A tryptophan set in a loop stood out among the tyrosines and aliphatic side chains of the site studied here, on coenzyme A pyrophosphatase from Flavobacteriales. Its partner was a helical minibinder of 74 residues. Every structure and every change in binding described below was predicted by computation, and none was observed experimentally.

Target sequence: MWNRQNLIARLQKEPPGERAHINFYPYRIKNKFIETEIDKKLSAVGIHLYPEKESIFFILIKRPNYNGYHSGQIAFPGGKKDATDINLLQTAKRESFEELNISMNIGELICELTAVYIPVSNFLVQPFVFLHHEKPNMIKNHEVAEVIEISLDELVNEENLGEINLENIGLSSVPAFIFEKCQVWGATALMLSEMKEMLK

Starting binder, the first baseline: NDDEEEKEFEKNFEKFFEEFIEELKEEAKEKGKDIEEFEKKKKKGYEEFKKMIQEYGDDAFDPFMHELKKKLLQ

The two are predicted to dock like this:
């Protein structure tokens, strides 16, 4: 089903943008604060696609528990822009190298997804999609509790869309991707929602 | 240690929360909902919002707003 040229062709179409985010969380705060970008903190994530087992996989990580901002969150590798980064693409590559030992010189940049604004921390998160010729040799660092590999077949399967309960804070029926190895909600799910739509 | 960062986050959350609530309040008026009841639910929602940030951080913001709208417009 997935071959390199067909995958590239789908991912280089015009992304659906904020519409894909609103389709997933209809009451998401609108772009009002995105339009005032001067004050936002900048960050980036890397979405690393690679062939494996006759399919294409991507990488998620589980963050370790630290100081008040942990709930077993599932994310793409990434982090905030620092002074050594000439742009956000370098941020995504540097963070992928630091967290997973993915060389900054491998993988082809296929596209950017629509940036996601995170109101709580005031971060704008730019996702970059890389396509590798083979699975990267990954070695996690202290920022990564677990490396999780998900197939594009799982991503596009509508049966894996559902709702979860976050009962310890009173949230029920939270829209999420429900994969065999993890559940993904929040900002990461918005990025997955957009990528899924592009792959249909 | 992190008290000042937490206070900054609370101020940012309050701004976003109030804007979201103003939109919902207008919708509640259009549906003929009891505004006094709405204000009580709003206060409870803000307290739950602060707990959500402590437990889940940034990732829970959108799911929480989705749930909060459902509660406020019931």
């Amino acid at each position: 089903m997935w071959n390199r040229q067909n995958l590239i062709a789908r991912l280089q179409k015009e992304p659906p943008g904020e519409r894909a985010h609103i389709n997933f969380y209809p009451y998401r705060i609108k772009n009002k604060f995105i339009e005032t970008e001067i004050d936002k903190k900048l960050s980036a994530v890397g979405i690393h696609l690679y062939p494996e087992k006759e399919s294409i996989f991507f990488i998620l990580i589980k963050r370790p528990n630290y100081n008040g901002y942990h709930s077993g969150q599932i994310a793409f590798p990434g982090g905030k822009k620092d002074a050594t980064d000439i742009n956000l693409l370098q941020t995504a590559k540097r963070e992928s190298f630091e967290e997973l030992n993915i060389s900054m010189n491998i993988g082809e940049l296929i596209c950017e997804l629509t940036a996601v604004y995170i109101p709580v921390s005031n971060f704008l998160v730019q996702p970059f999609v890389f396509l590798h010729h083979e699975k990267p040799n990954m070695i996690k660092n202290h920022e990564v509790a677990e490396v999780i590999e998900i197939s594009l077949d799982e991503l596009v399967n509508e049966e894996n869309l559902g709702e979860i309960n976050l009962e310890n804070i009173g949230l029920s029926s939270v829209p999420a991707f429900i994969f065999e190895k993890c559940q993904v909600w929040g900002a990461t799910a918005l990025m997955l929602s957009e990528m899924k739509e592009m792959l249909k | 240690n992190d008290d000042e960062e937490e206070k900054e986050f609370e101020k940012n959350f309050e701004k976003f929360f109030e804007e979201f609530i103003e939109e919902l309040k207008e919708e509640a008026k259009e549906k003929g909902k009891d505004i006094e009841e709405f204000e009580k639910k709003k206060k409870k929602g803000y307290e739950e919002f602060k707990k959500m940030i402590q437990e889940y951080g940034d990732d829970a913001f959108d799911p929480f707003m989705h749930e909060l709208k459902k509660k406020l417009l019931q």

## Positions 55 and 69

With lysine in place of Glu55 and leucine in place of Lys69, predicted binding was flat. Position 55, on the binder's second helix, remained peripheral. On the third helix, leucine lay against the target's Tyr27 as lysine had, suggesting that this contact needed no charge.

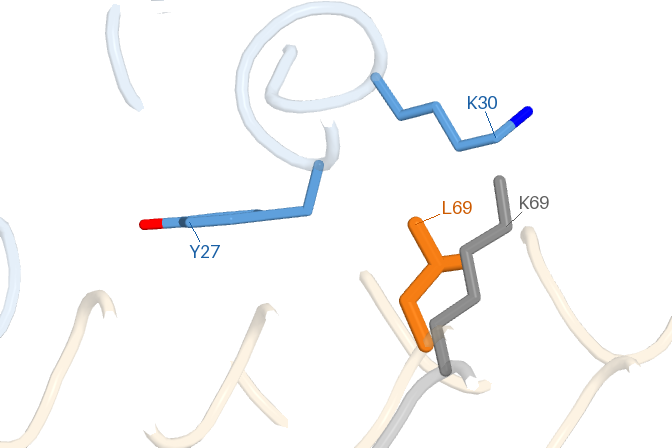
Leucine in place of Lys69 near the target's Tyr27 and Lys30, with the old side chain gray, the new one orange and target residues blue. In every panel, a dashed line is a polar contact in that particular model; a bond that most other predictions lack is treated as absent in the text.

## Positions 56 and 69

In the variant with phenylalanine in place of Tyr56 and arginine in place of Lys69, modelled recognition equalled the baseline's. Without its hydroxyl, ring 56 left the target's Asn168 but kept Ile169, while arginine preserved the contact with target Tyr27.

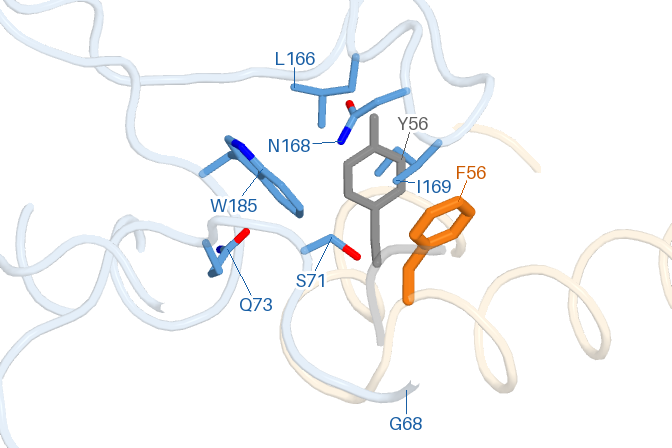
Phenylalanine in place of Tyr56, with target residues including Asn168, Ile169 and Trp185.

## Positions 19 and 69

Given glutamine in place of Glu19 and arginine in place of Lys69, the binder was expected to hold about as tightly as before. On the first helix, glutamate had only grazed the target's Lys32 and Phe33, whereas glutamine rested on Ile34. Arginine again met target Tyr27.

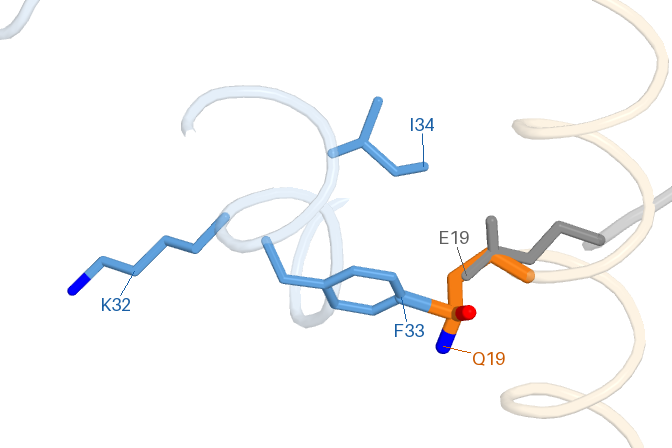
Glutamine in place of Glu19 beside the target's Lys32, Phe33 and Ile34.

## Positions 19 and 59

All told, valine in place of Glu19 and serine in place of Asp59 made no clear difference to computed binding. Valine settled against the target's Phe33, while the shorter serine, on the third helix, kept target Trp185 but lost Gln73. The gain and loss may have cancelled, or both were minor.

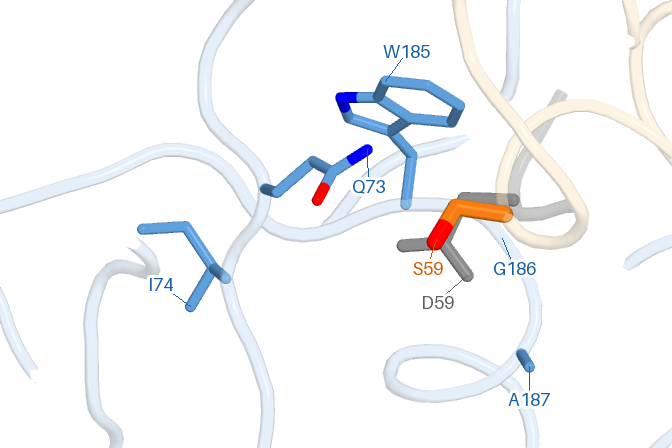
Serine in place of Asp59 near the target's Gln73 and Trp185.

## Positions 55 and 61

For phenylalanine in place of Glu55 and tyrosine in place of Phe61, the prediction was level with the baseline. Even a large ring at 55 merely brushed the target. Tyrosine retained phenylalanine's contacts with target Ile29, Pro119 and Val120, so this nonpolar patch apparently tolerated a hydroxyl.

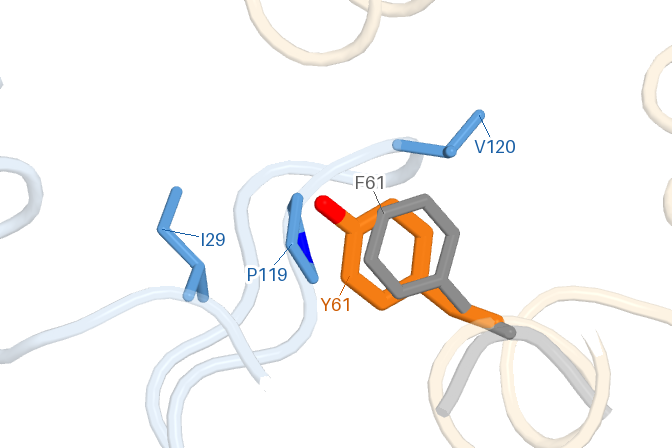
Tyrosine in place of Phe61 with the target's Ile29, Pro119 and Val120.

## Positions 8 and 61

Aspartate in place of Glu8 and histidine in place of Phe61 left predicted recognition about the same. Neither acid at first-helix position 8 did more than skim the target's Lys41. The smaller histidine ring exchanged target Ile29 for Ile118 and stayed on Pro119 and Val120.

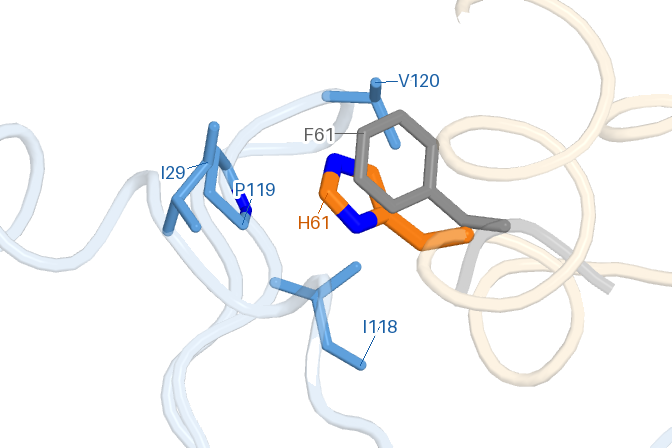
Histidine in place of Phe61 among the target's Ile29, Ile118, Pro119 and Val120.

## Positions 13 and 55

Following the swaps to methionine in place of Phe13 and proline in place of Glu55, the binder was expected to hold roughly as well as the baseline. It shifted on the target, with position 13 moving from target Val120 to Pro119 and the new proline remaining marginal.

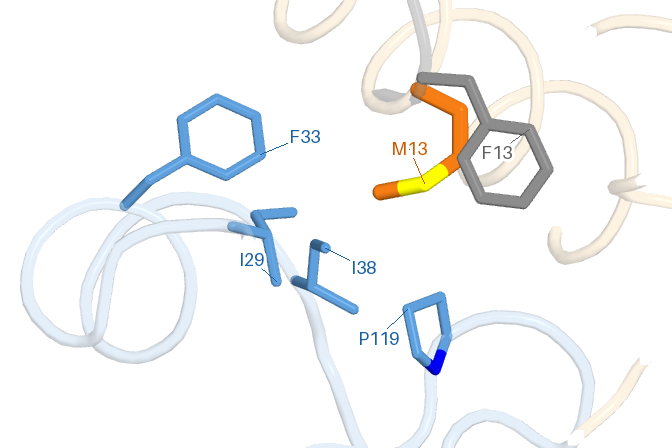
Methionine in place of Phe13 near the target's Phe33 and Pro119, with the old binder superposed on the new pose.

## Positions 9 and 59

Overall, the variant with methionine in place of Phe9 and glutamate in place of Asp59 bound no differently in the model. Methionine covered the target's Val120 and Ser121 as the ring had, suggesting that nonpolar bulk sufficed. Glutamate kept target Gln73 but lost Trp185. The starting design remained the baseline.

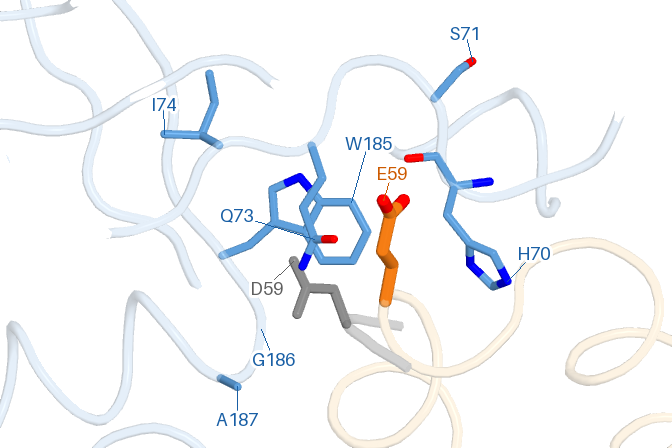
Glutamate in place of Asp59 near the target's Gln73 and Trp185.

## Positions 16 and 60

With histidine in place of Phe16 and leucine in place of Ala60, predicted binding went up. On the first helix, histidine gave up the target's Ile29 and Phe33, kept Tyr117 and Pro119, and hydrogen-bonded to the Pro119 backbone, which phenylalanine's side chain could not do. On the third, alanine had scarcely reached target Trp185, whereas leucine pressed against both it and Ile169. Either the new bond or the fuller packing could have been responsible. Both swaps entered the baseline.

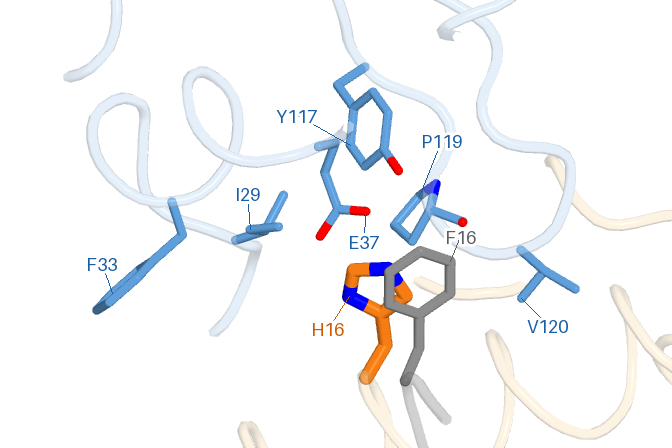
Histidine in place of Phe16, with target residues including Phe33, Tyr117 and Pro119.

## Positions 60 and 64

In the variant with phenylalanine in place of Leu60 and tyrosine in place of Phe64, computed recognition improved over the baseline. The binder repositioned, and residue 60 left the target's Ile169 and Trp185 for Val120, while ring 64 stayed on target Leu171. Binder His16 lost its bond to Pro119, but binder Lys51 and Glu55 formed hydrogen bonds with target Asn168, the former to its backbone. The benefit may therefore have come from the new seating as a whole. Both swaps were carried forward.

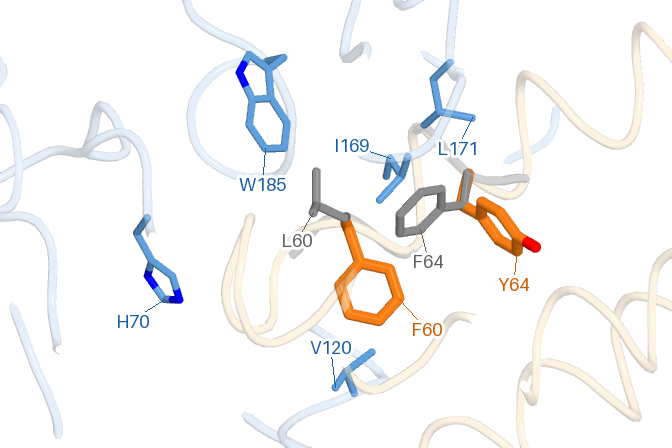
Phenylalanine in place of Leu60 and tyrosine in place of Phe64, with target residues including Val120, Leu171 and Trp185.

## Positions 66 and 69

Given asparagine in place of His66 and methionine in place of Lys69, the binder was expected to hold far less tightly. On the third helix, histidine had spanned the target's Tyr25, Tyr27 and Pro175, but asparagine reached only Tyr25. Methionine kept lysine's contact with Tyr27. Thinner cover over these rings may have contributed, as may the loss of the bonds to target Asn168. The baseline stood.

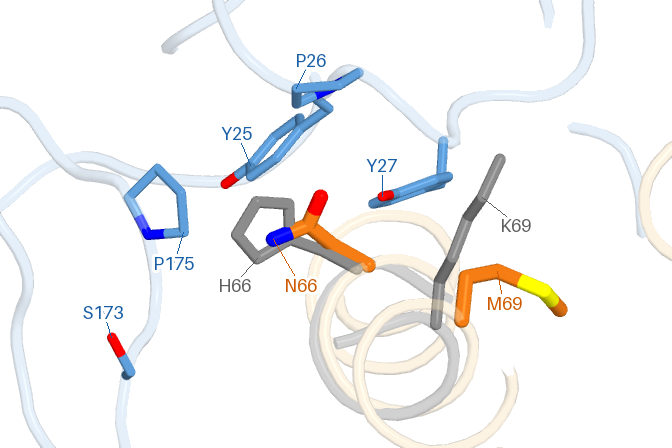
Asparagine in place of His66 and methionine in place of Lys69 near the target's Tyr25, Tyr27 and Pro175.

## Positions 65 and 70

Taken together, phenylalanine in place of Met65 and glycine in place of Lys70 weakened modelled binding greatly. Phenylalanine made fuller contact with the target's Tyr27, but glycine abandoned lysine's hydrogen bond to target Ser173 and may also have loosened the third helix. The bonds to target Asn168 again disappeared, and neither swap was kept.

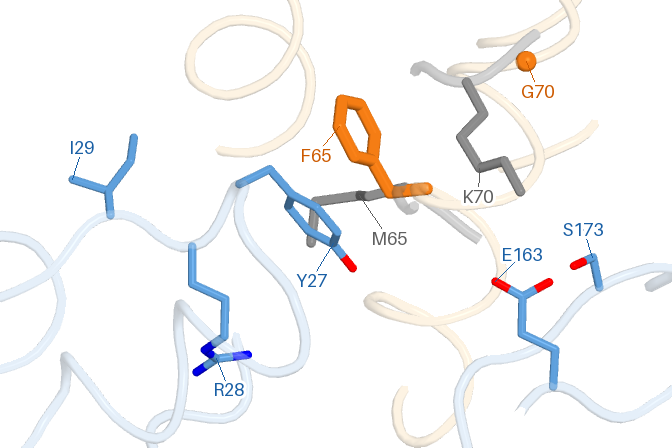
Glycine in place of Lys70 and phenylalanine in place of Met65 near the target's Tyr27, Glu163 and Ser173.

## Positions 59 and 63

For glutamine in place of Asp59 and histidine in place of Pro63, predicted binding was sharply down. Glutamine reproduced aspartate's contacts with the target's Gly186 and Ala187. Proline had nestled against target Leu166, Val174 and Trp185; histidine kept only Val174 of these, reached Tyr27 and Leu171, and hydrogen-bonded to Tyr25 and Ser172. The binder moved and lost its bonds to target Asn168. The nonpolar patch probably suited compact proline better, although that swap was not tested alone. Both were discarded.

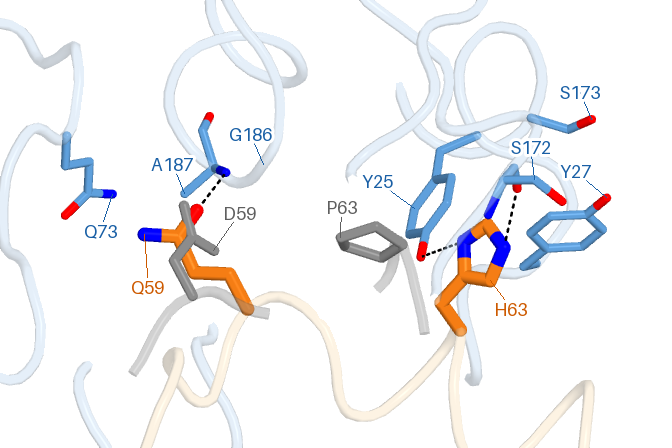
Histidine in place of Pro63 and glutamine in place of Asp59, with target residues including Tyr25, Ser172 and Ala187.

## Positions 8 and 19

In the variant with aspartate in place of Glu8 and glutamine in place of Glu19, computed recognition was much poorer. In this baseline Glu8 formed a salt bridge with the target's Lys41, which the shorter aspartate failed to maintain. Position 19 stayed marginal, and the bonds to target Asn168 were lost. Each swap had appeared harmless in earlier variants, when that bridge was absent, so the cost plausibly depended on the pose. Neither was retained.

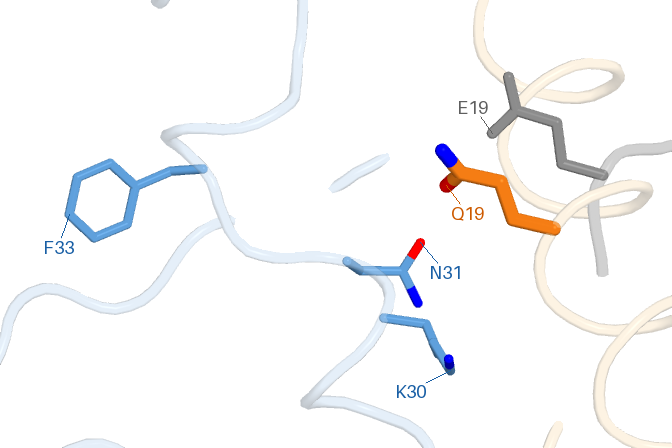
Glutamine in place of Glu19 near the target's Lys30, Asn31 and Phe33.

## Positions 66 and 69 revisited

Following the swaps to asparagine in place of His66 and tryptophan in place of Lys69, the binder was expected to hold more tightly. Asparagine lost histidine's contact with the target's Pro175, but kept Tyr25 and Tyr27 and hydrogen-bonded to the Tyr27 backbone. Tryptophan took over lysine's contact with Tyr27, which binder Phe20 also joined. Only residue 69 distinguished this variant from the much weaker methionine one, so tryptophan was the better partner for Asn66, perhaps because its broad ring steadied the arrangement around that tyrosine. Both swaps were kept.

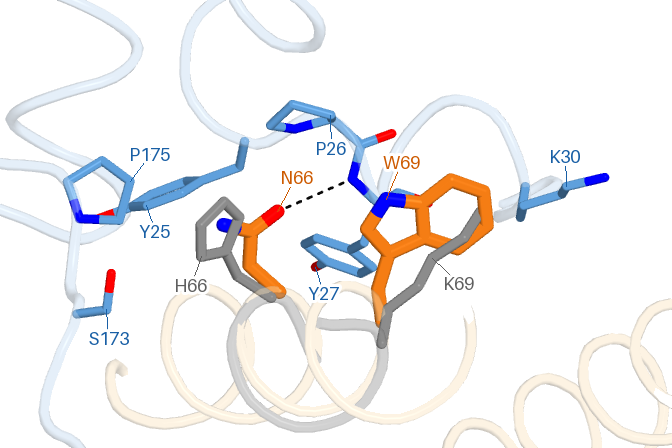
Asparagine in place of His66 and tryptophan in place of Lys69 near the target's Tyr25, Tyr27 and Pro175.

## What the predictions favored

That variant was the best overall. Carrying His16, Phe60, Tyr64, Asn66 and Trp69, it had a confidently modelled interface and was predicted to bind far better than the starting design.

Final sequence: NDDEEEKEFEKNFEKHFEEFIEELKEEAKEKGKDIEEFEKKKKKGYEEFKKMIQEYGDDFFDPYMNELWKKLLQ

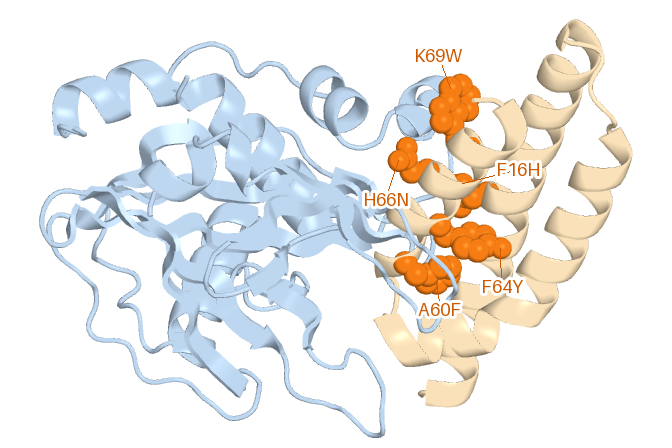
The whole final complex, with the target pale blue, the binder pale orange and side chains that differ from the start as orange spheres.

The predictions favored nonpolar cover in three areas. Binder Phe9, Phe13, His16, Phe60 and Phe61 surrounded the target's Pro119 and Val120, with some latitude at 9, 13 and 61 in the starting design. Binder Tyr56, compact Pro63 and Tyr64 covered the patch formed by target Leu166, Ile169, Leu171 and Trp185. Target Tyr27 was met by aromatic side chains at binder positions 20, 61 and 69, with hydrogen bonding from Asp62 and Asn66.

Around these areas, the model favored polar side chains with sufficient reach: binder Glu8 for target Lys41, Lys70 for target Glu163 and Ser173, and Lys51 and Glu55 for target Asn168, whose bonds vanished in every large decline. Though each was tested only within a pair, the swaps to avoid appeared to be histidine at 63, glycine at 70, methionine at 69 alongside Asn66, and a shorter acid at 8 once its salt bridge had formed.